The target is the bacterial acyl-coenzyme A thioesterase PaaI.

Target sequence: MMASSRANLEFLKRYFARDVFAESCGIELVEASNGTATAVVRIEERHLNGIGIVHGGLLFTLADMAFAAAAHTRGHVSVSVSSTISYIKAGRGKTLLAKAREIARNRRLATYAVDLVDETGEVIAAFQGLAYVKNDPLPDLGE

Starting binder: SDEQLKLQVIAVFQAFPEYDPDHIEEELDEVGEDTEQHIRANTSNPEVIEELDALVRELVEEIRRAAQ

The two are predicted to dock like this:
Amino acid sequence: MMASSRANLEFLKRYFARDVFAESCGIELVEASNGTATAVVRIEERHLNGIGIVHGGLLFTLADMAFAAAAHTRGHVSVSVSSTISYIKAGRGKTLLAKAREIARNRRLATYAVDLVDETGEVIAAFQGLAYVKNDPLPDLGE
Amino acid sequence: SDEQLKLQVIAVFQAFPEYDPDHIEEELDEVGEDTEQHIRANTSNPEVIEELDALVRELVEEIRRAAQ
Repeated sequence: MMASSRANLEFLKRYFARDVFAESCGIELVEASNGTATAVVRIEERHLNGIGIVHGGLLFTLADMAFAAAAHTRGHVSVSVSSTISYIKAGRGKTLLAKAREIARNRRLATYAVDLVDETGEVIAAFQGLAYVKNDPLPDLGE
Repeated sequence: SDEQLKLQVIAVFQAFPEYDPDHIEEELDEVGEDTEQHIRANTSNPEVIEELDALVRELVEEIRRAAQ
């Protein structure tokens, strides 16, 4: 069987399906390959904060999923060391995407930038994550 | 900021290191080198670089000592 970006996506969707918190938020992984990943969420009433804009915690969780997926595209277990988010504009769109890209990757540390955008492509938040790369390869998930 | 960078350095060595006892020196060399590179990517202030390089050396030595 030949590896492809879709094959990598399907594996990572199964791997991260165990993240019940992200799943409960309605977050889905839609692209993942070669140090990049995109996660999406459809905004519902339950995602809004007390003043009616998208909850900052939802935005962080969306970005964190894309960050984690992007880090794992390289084939080793990686863990988050530090993450920072800046909220740039009020989230009022119906569909939000987090687009992660690898800024740097060394033997033990890798850095990712994640842009959160609405359906018009406007950036509503910016996230940066630092990951520790372990020696462990991604596990065999079985059937 | 330089203070956030310092916290990141500490977090690298303290939050998640599960060092393999059979390969601890190699792993410490690798993480030490990567952390020094990370520092230089995030500040150009030579006094901060000197301080954080010294912190990395202290953290590496603490882990090495604890592993004995």

All structures and binding effects described here are computed estimates that only experiments could confirm.

The first candidate makes two changes in the binder's helix 1, A11N and F16T. A11 grazes the target's V81, while F16 rests against its V79 and S80. Predicted binding is essentially unchanged, and the starting design remains the current lead. N11 still only brushes V81, and T16 lies against the target's Y132. The new contact may offset the lost ones, so a large aromatic side chain does not appear essential at position 16.

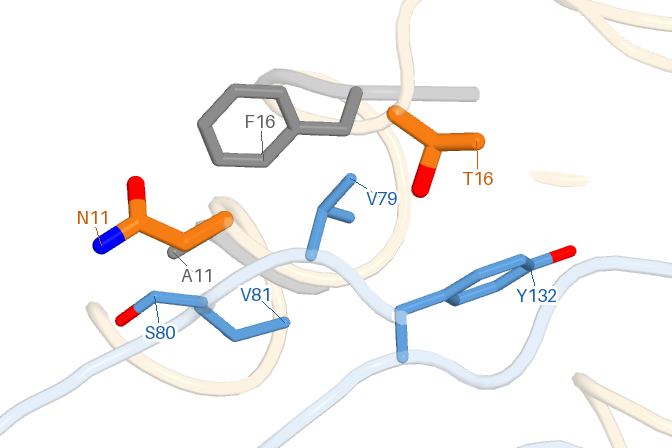
F16T and A11N near the target's V79, S80, V81 and Y132, with old side chains gray, new ones orange and target residues blue. The close-ups each come from a single predicted structure, whose polar contacts are dashed; a bond that most other predictions lack is treated as absent in the text.

D34H alters a helix 2 aspartate that sits against the target's N106, R108 and L109 and hydrogen-bonds to the backbone of R107, R108 and L109. The change is predicted to destabilize the complex severely and is dropped. The binder cannot be placed reliably, so its new contacts are unknown. A carboxylate can accept hydrogen bonds from several backbone NH groups at once, which a histidine ring probably cannot reproduce.

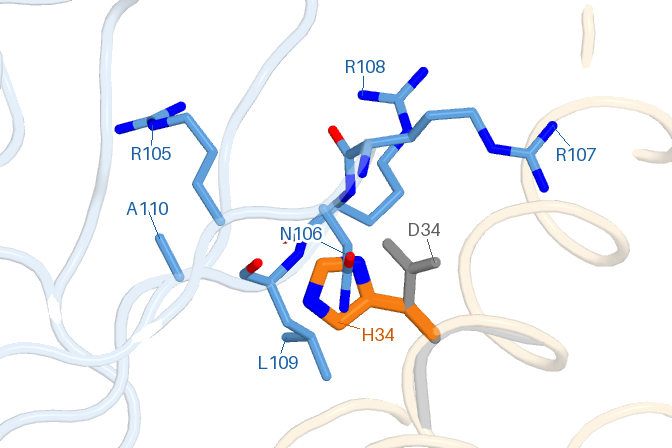
D34H overlaid on the earlier pose, with target residues R105 through A110.

The next candidate combines Y19L with D34F. The binder's Y19 only skims the target's Y132, whereas D34 holds the backbone from R107 to L109. This pair ranks far lower, yields no trustworthy pose and is discarded. Phenylalanine cannot replace the aspartate's hydrogen bonds, which is a likely cause, although Y19L may contribute.

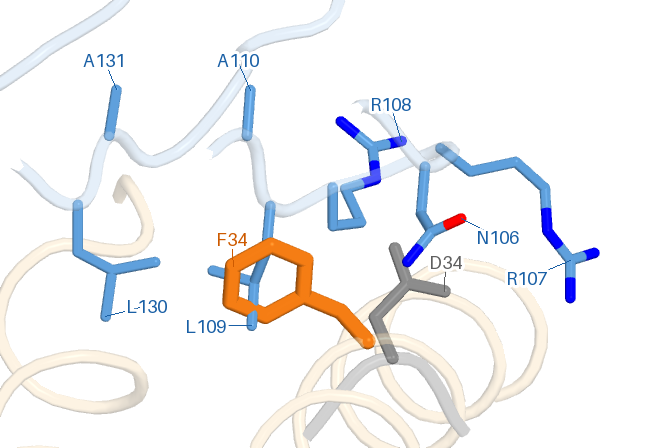
D34F superimposed on the earlier pose, among the target's N106 through A110, L130 and A131.

E58K reverses a charge in helix 3, at a residue with no lasting target contact. Predicted binding is improved, and this becomes the current lead. K58 also stays clear of the target, but the interface shifts. The binder's A15 meets the target's Y132, and H38 meets its L109. D34 gives up its contacts with L109 and gains a hydrogen bond from its own backbone to the target's N106. Easing the binder's strong negative charge might matter, but no direct contact explains the gain.

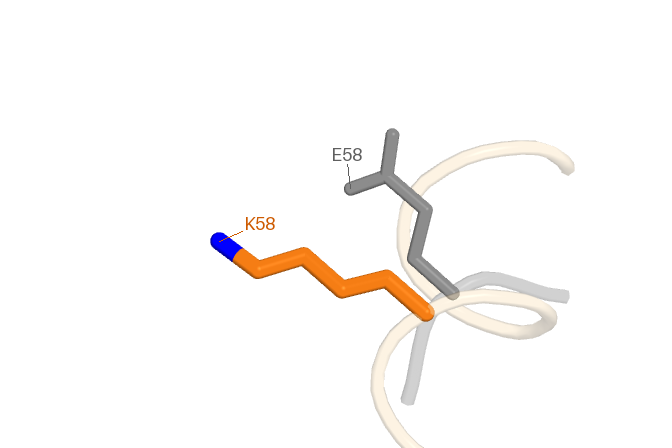
E58K, with no target residue near enough to draw.

D34E lengthens the aspartate that now lies along the target's N106 to R108, bonding to the backbone of R107 and R108 and forming a salt bridge with R107. The candidate ranks about level with the current lead and is not kept. E34 retains the bond to R107's backbone and adds one to N106, but loses the salt bridge and the bond to R108's backbone. Elsewhere, the binder's D20 pairs with R108, while E27 lets go of the target's Y132. The loop seems to accommodate either length of acid.

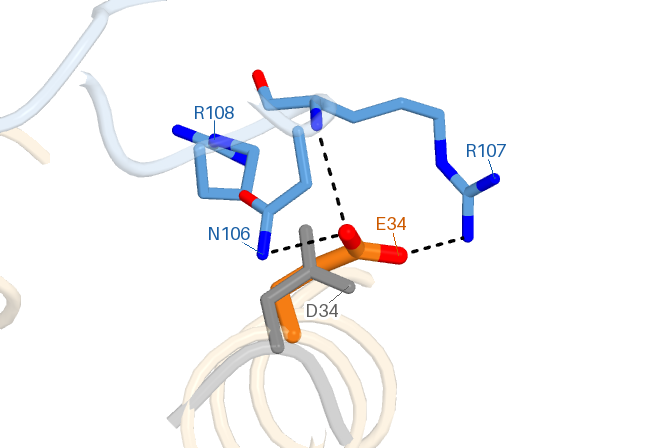
D34E beside the target's N106, R107 and R108.

Q4L replaces a helix 1 glutamine that just reaches the target's T84. Predicted binding stays about the same, so the current lead stands. L4 brushes the target's S82 and T84, probably too lightly for its hydrophobic surface to count.

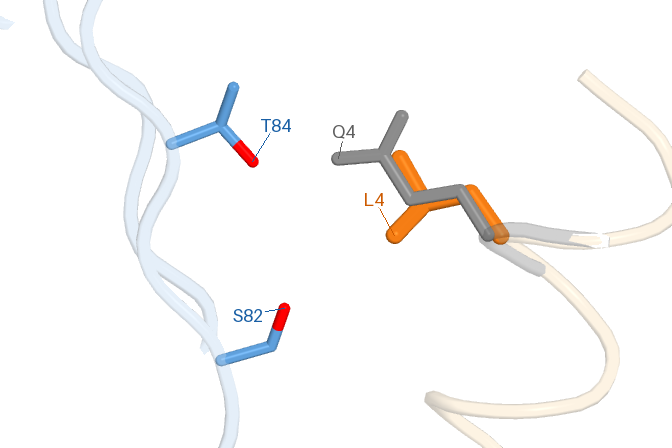
Q4L next to the target's S82 and T84.

E26D shortens a helix 2 acid that has no regular partner on the target. It is expected neither to help nor to hurt, and is set aside. D26 makes no steady contact either. The binder's E30 takes over from E27 in packing against the target's R108, apparently an even trade.

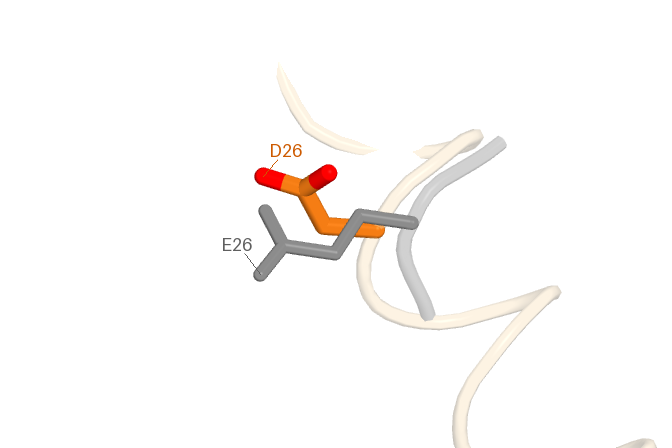
E26D, with no target residue within drawing range.

V31I enlarges a helix 2 valine that nestles against the target's R108 and Y132. This is predicted to weaken binding and is not adopted. I31 keeps both contacts and reaches the target's L109, and the binder's Q8 gains a hydrogen bond to the target's S82. However, the binder's E27 loses its salt bridge and packing with R108 and its hydrogen bond to Y132. The extra bulk may disturb polar interactions worth more than the added packing.

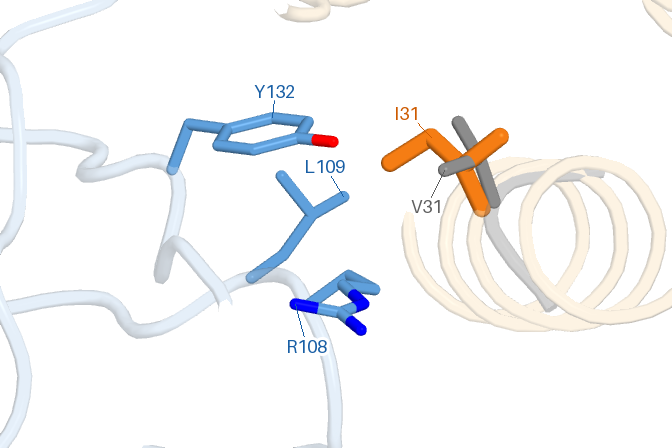
V31I among the target's R108, L109 and Y132.

E27D and D34E come together in one candidate. E27 packs and forms a salt bridge with the target's R108 and hydrogen-bonds to its Y132 and N135, while D34 holds the N106 to R108 loop. The pair is predicted to strengthen binding, and both changes enter the current lead. D27 keeps the salt bridge and the bond to N135, and E34 bonds to the backbone of the target's R107, R108 and L109. The binder's F16 and Y19 also settle onto the target's Y132 and V79, respectively. Since D34E alone made no difference, the gain probably comes from E27D or from the two lengths complementing each other.

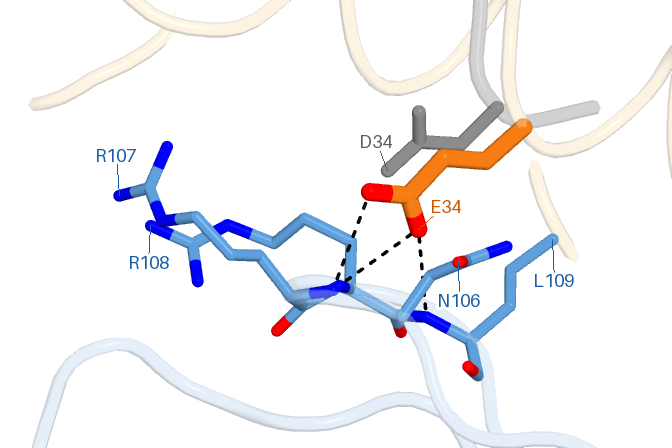
D34E along the target's N106, R107, R108 and L109.

Y19D puts an acid in place of a binder tyrosine that now lies against the target's V79, Y132 and K134. Predicted binding is sharply reduced, and the tyrosine stays. D19 forms a salt bridge with the target's R108 and hydrogen bonds to Y132 and the backbone of N135, but it leaves V79. The binder's neighboring D20 loses its contacts with Y132 and K134. The new acid seems to compete for partners D20 already serves while sacrificing hydrophobic cover, so its new polar bonds are a poor exchange.

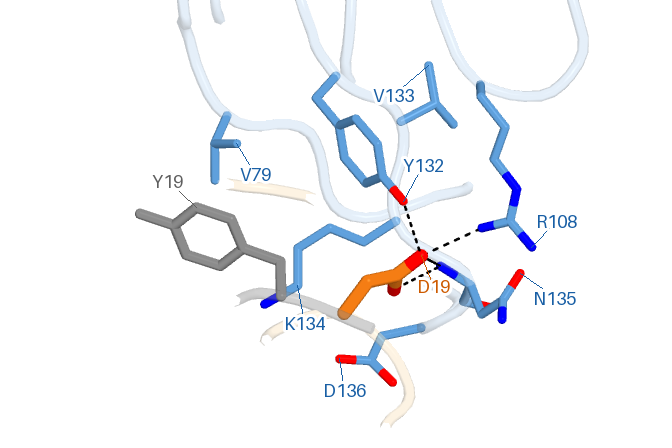
Y19D with the target's V79, R108 and Y132 through D136.

A11P changes the helix 1 alanine that lightly touches the target's V81. The candidate ranks far below the current lead, has no dependable pose and is dropped. Asparagine was tolerated here, so the likely problem is proline's backbone, which cannot donate a helical hydrogen bond and may kink helix 1.

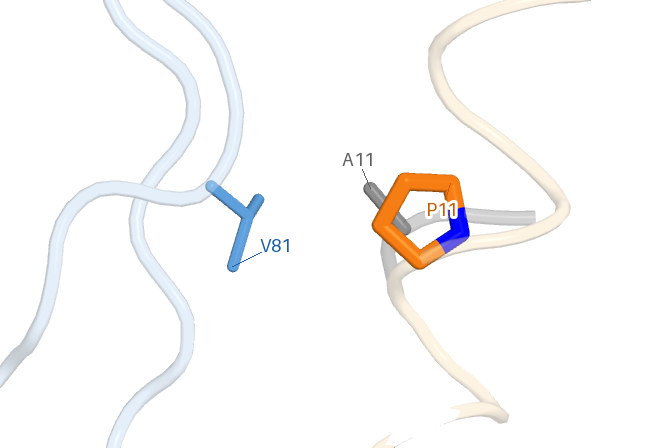
A11P overlaid on the earlier pose, beside the target's V81.

A11L is paired with E34K. A11 has only its glancing contact with the target's V81, while E34 bonds to the target backbone from R107 to L109. Together the changes are expected to hurt binding badly, and neither is kept. No reliable complex emerges. Lysine cannot accept those hydrogen bonds and brings positive charge toward the target's R107 and R108, making it the likelier culprit, though A11L is not tested alone.

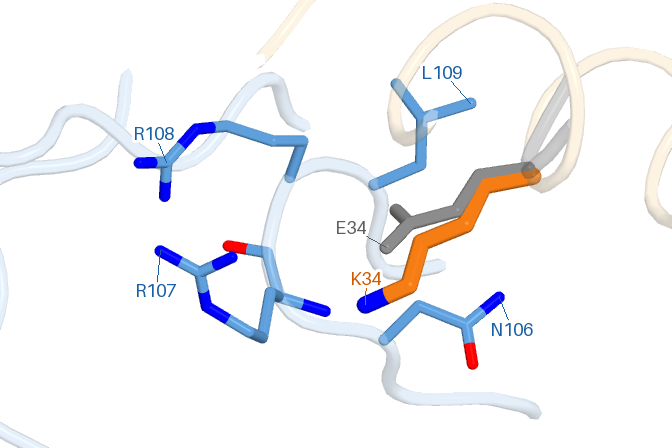
E34K placed on the earlier pose, with the target's N106 through L109.

Another candidate joins Q4L and F16D. Q4 skims the target's S82 and T84, and F16 leans on its Y132. Predicted binding falls steeply, the pose is uncertain, and the current lead is retained. Q4L was neutral on its own, which points toward F16D. With threonine tolerated earlier, burying a charge is a more plausible problem than losing the ring.

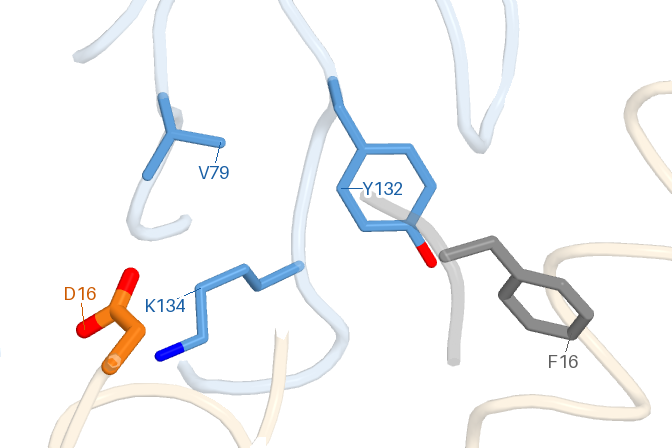
F16D superimposed on the earlier pose, near the target's V79, Y132 and K134.

F16L and Y19V make two binder aromatics aliphatic. Both touch the target's Y132, and Y19 also covers its V79 and K134. This candidate ranks lower and is not carried forward. L16 still meets Y132, while V19 touches V79 and Y132 and bonds through its backbone to K134. The binder's A15 loses Y132, and D20 loses its bond to the backbone of the target's N135. Smaller side chains may fill this patch less well, but the two effects cannot be separated.

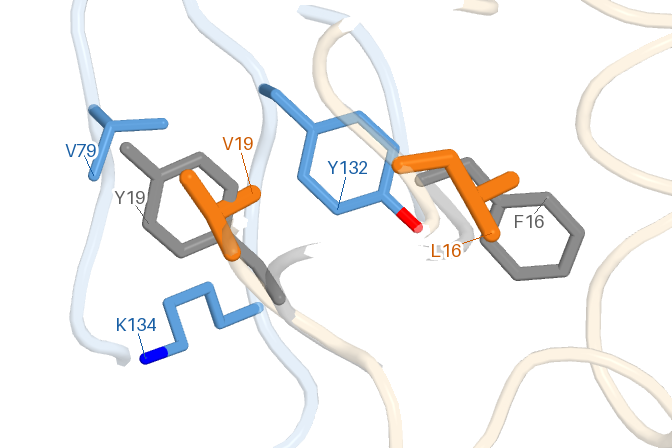
Y19V and F16L against the target's V79, Y132 and K134.

Q4L is next combined with E36M. Q4 has only faint contact with the target's S82 and T84, and E36 in helix 2 has no steady partner. The combination is predicted to stabilize the complex and becomes the current lead. L4 remains marginal and M36 stays off the target, while the binder's Y19 and E34 stop packing on the target's Y132 and L109, respectively. These contacts do not explain the gain. Q4L's earlier neutrality suggests a role for E36M, but that change is never isolated.

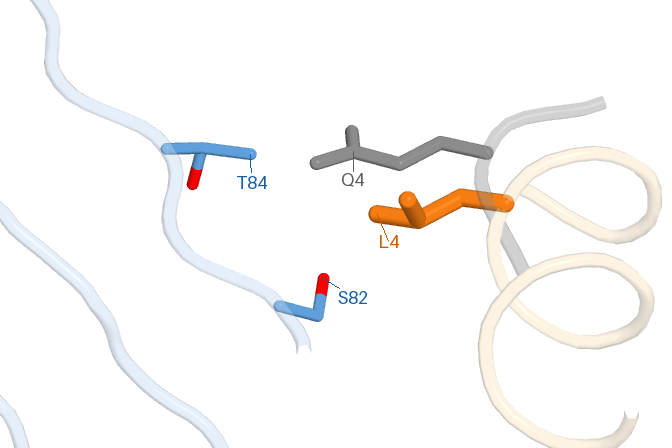
Q4L alongside the target's S82 and T84.

Y19R and E34P alter two interface positions. Y19 rests on the target's V79 and K134, and E34 hydrogen-bonds to its N106 and the backbone of R107. Predicted binding is greatly reduced, with no credible pose, and both changes are rejected. Proline removes the carboxylate and may distort helix 2, while arginine adds positive charge near K134. Either could be responsible.

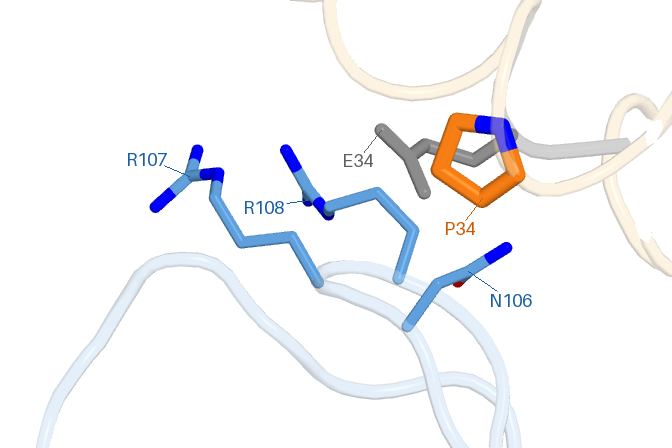
E34P laid onto the earlier pose, with the target's N106, R107 and R108.

F13L and D53F change residues in helices 1 and 3, neither in sustained contact with the target. The pair is predicted to weaken binding drastically and is discarded. The pose is too uncertain to read, and the earlier contacts offer no explanation. Disturbed packing among the binder's own helices is one possibility.

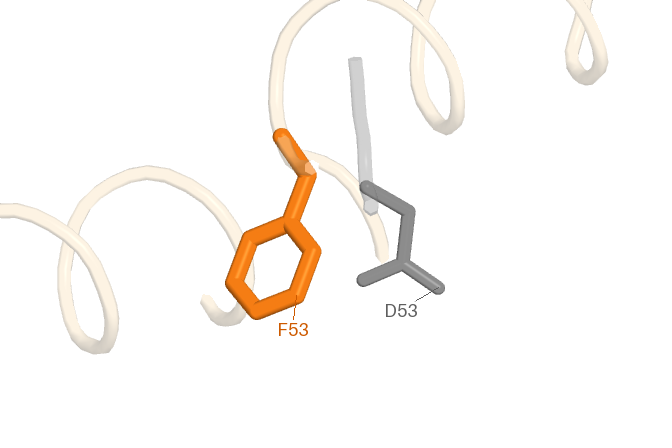
D53F overlaid on the earlier pose, with no target residue close enough to show.

T35L replaces a helix 2 threonine that grazes the target's L109. Predicted binding is effectively unchanged, and the current lead holds. L35 and the binder's E34 both pack against L109, and L4 settles on the target's T84. Extra packing here evidently adds little.

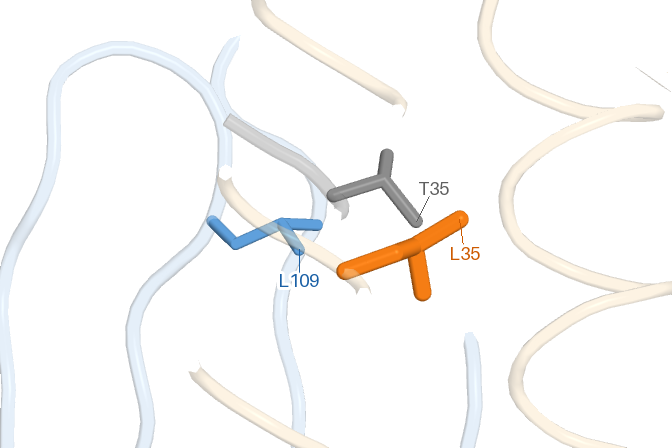
T35L beside the target's L109.

E26D is tried on the current lead, where E26 still has no steady target contact. This time the candidate ranks higher, and the change is kept. D26 likewise stays off the target, so contacts do not account for the result. Its earlier neutrality suggests an indirect effect that depends on intervening changes, perhaps the adjacent E27D.

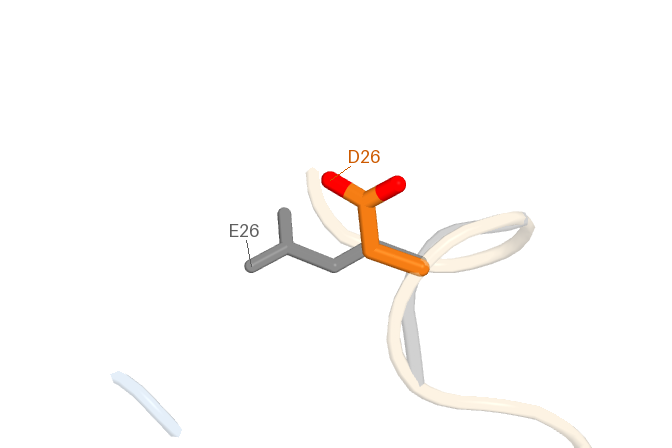
E26D, with no target residue near enough to appear.

The best design overall carries Q4L, E26D, E27D, D34E, E36M and E58K. It ranks far higher than the starting binder, and its interface is predicted with confidence.

Final binder: SDELLKLQVIAVFQAFPEYDPDHIEDDLDEVGEETMQHIRANTSNPEVIEELDALVRKLVEEIRRAAQ

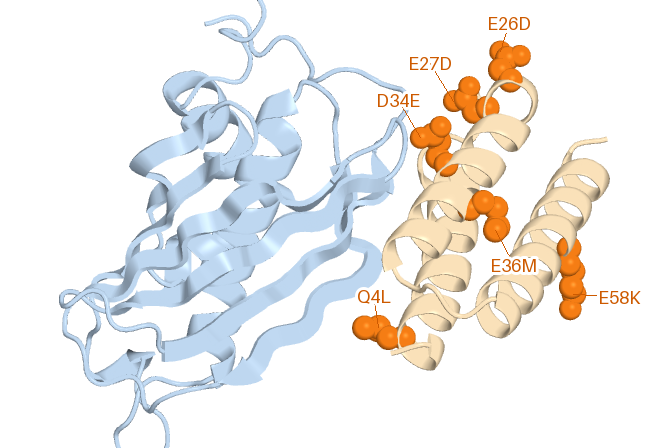
The final complex, with the target pale blue, the binder pale orange and the side chains that differ from the start as orange spheres.

The predictions favor, above all, an acid at binder position 34, where it can hydrogen-bond to the target's N106 to R108 loop. Aspartate and glutamate both fit, and every candidate lacking them ranks far lower. The binder's D20, D27 and E30 surround the target's R108 with complementary charge. D20 and D27 also bond to the target's N135, as does the binder's H23.

On the target's strands, the models favor mostly nonpolar cover: binder A11 on V81, V12 on L109, A15 and F16 on Y132, Y19 on V79, and H38 on L109 and L130. The binder's Q8 and Q37 add hydrogen bonds to the target's S82 and N106, respectively. Position 16 appears to tolerate a smaller uncharged residue, while tyrosine is the best option seen at 19 and valine is preferred to isoleucine at 31.

The predictions argue against acids at 16 and 19, prolines within the contacting helices, and histidine, phenylalanine or lysine at 34. Extra hydrophobic contact at 4 or 35 brings no predicted benefit by itself. Positions away from the target also deserve care: E58K, E26D and the candidate containing E36M improve predicted binding, whereas F13L with D53F sharply reduces it.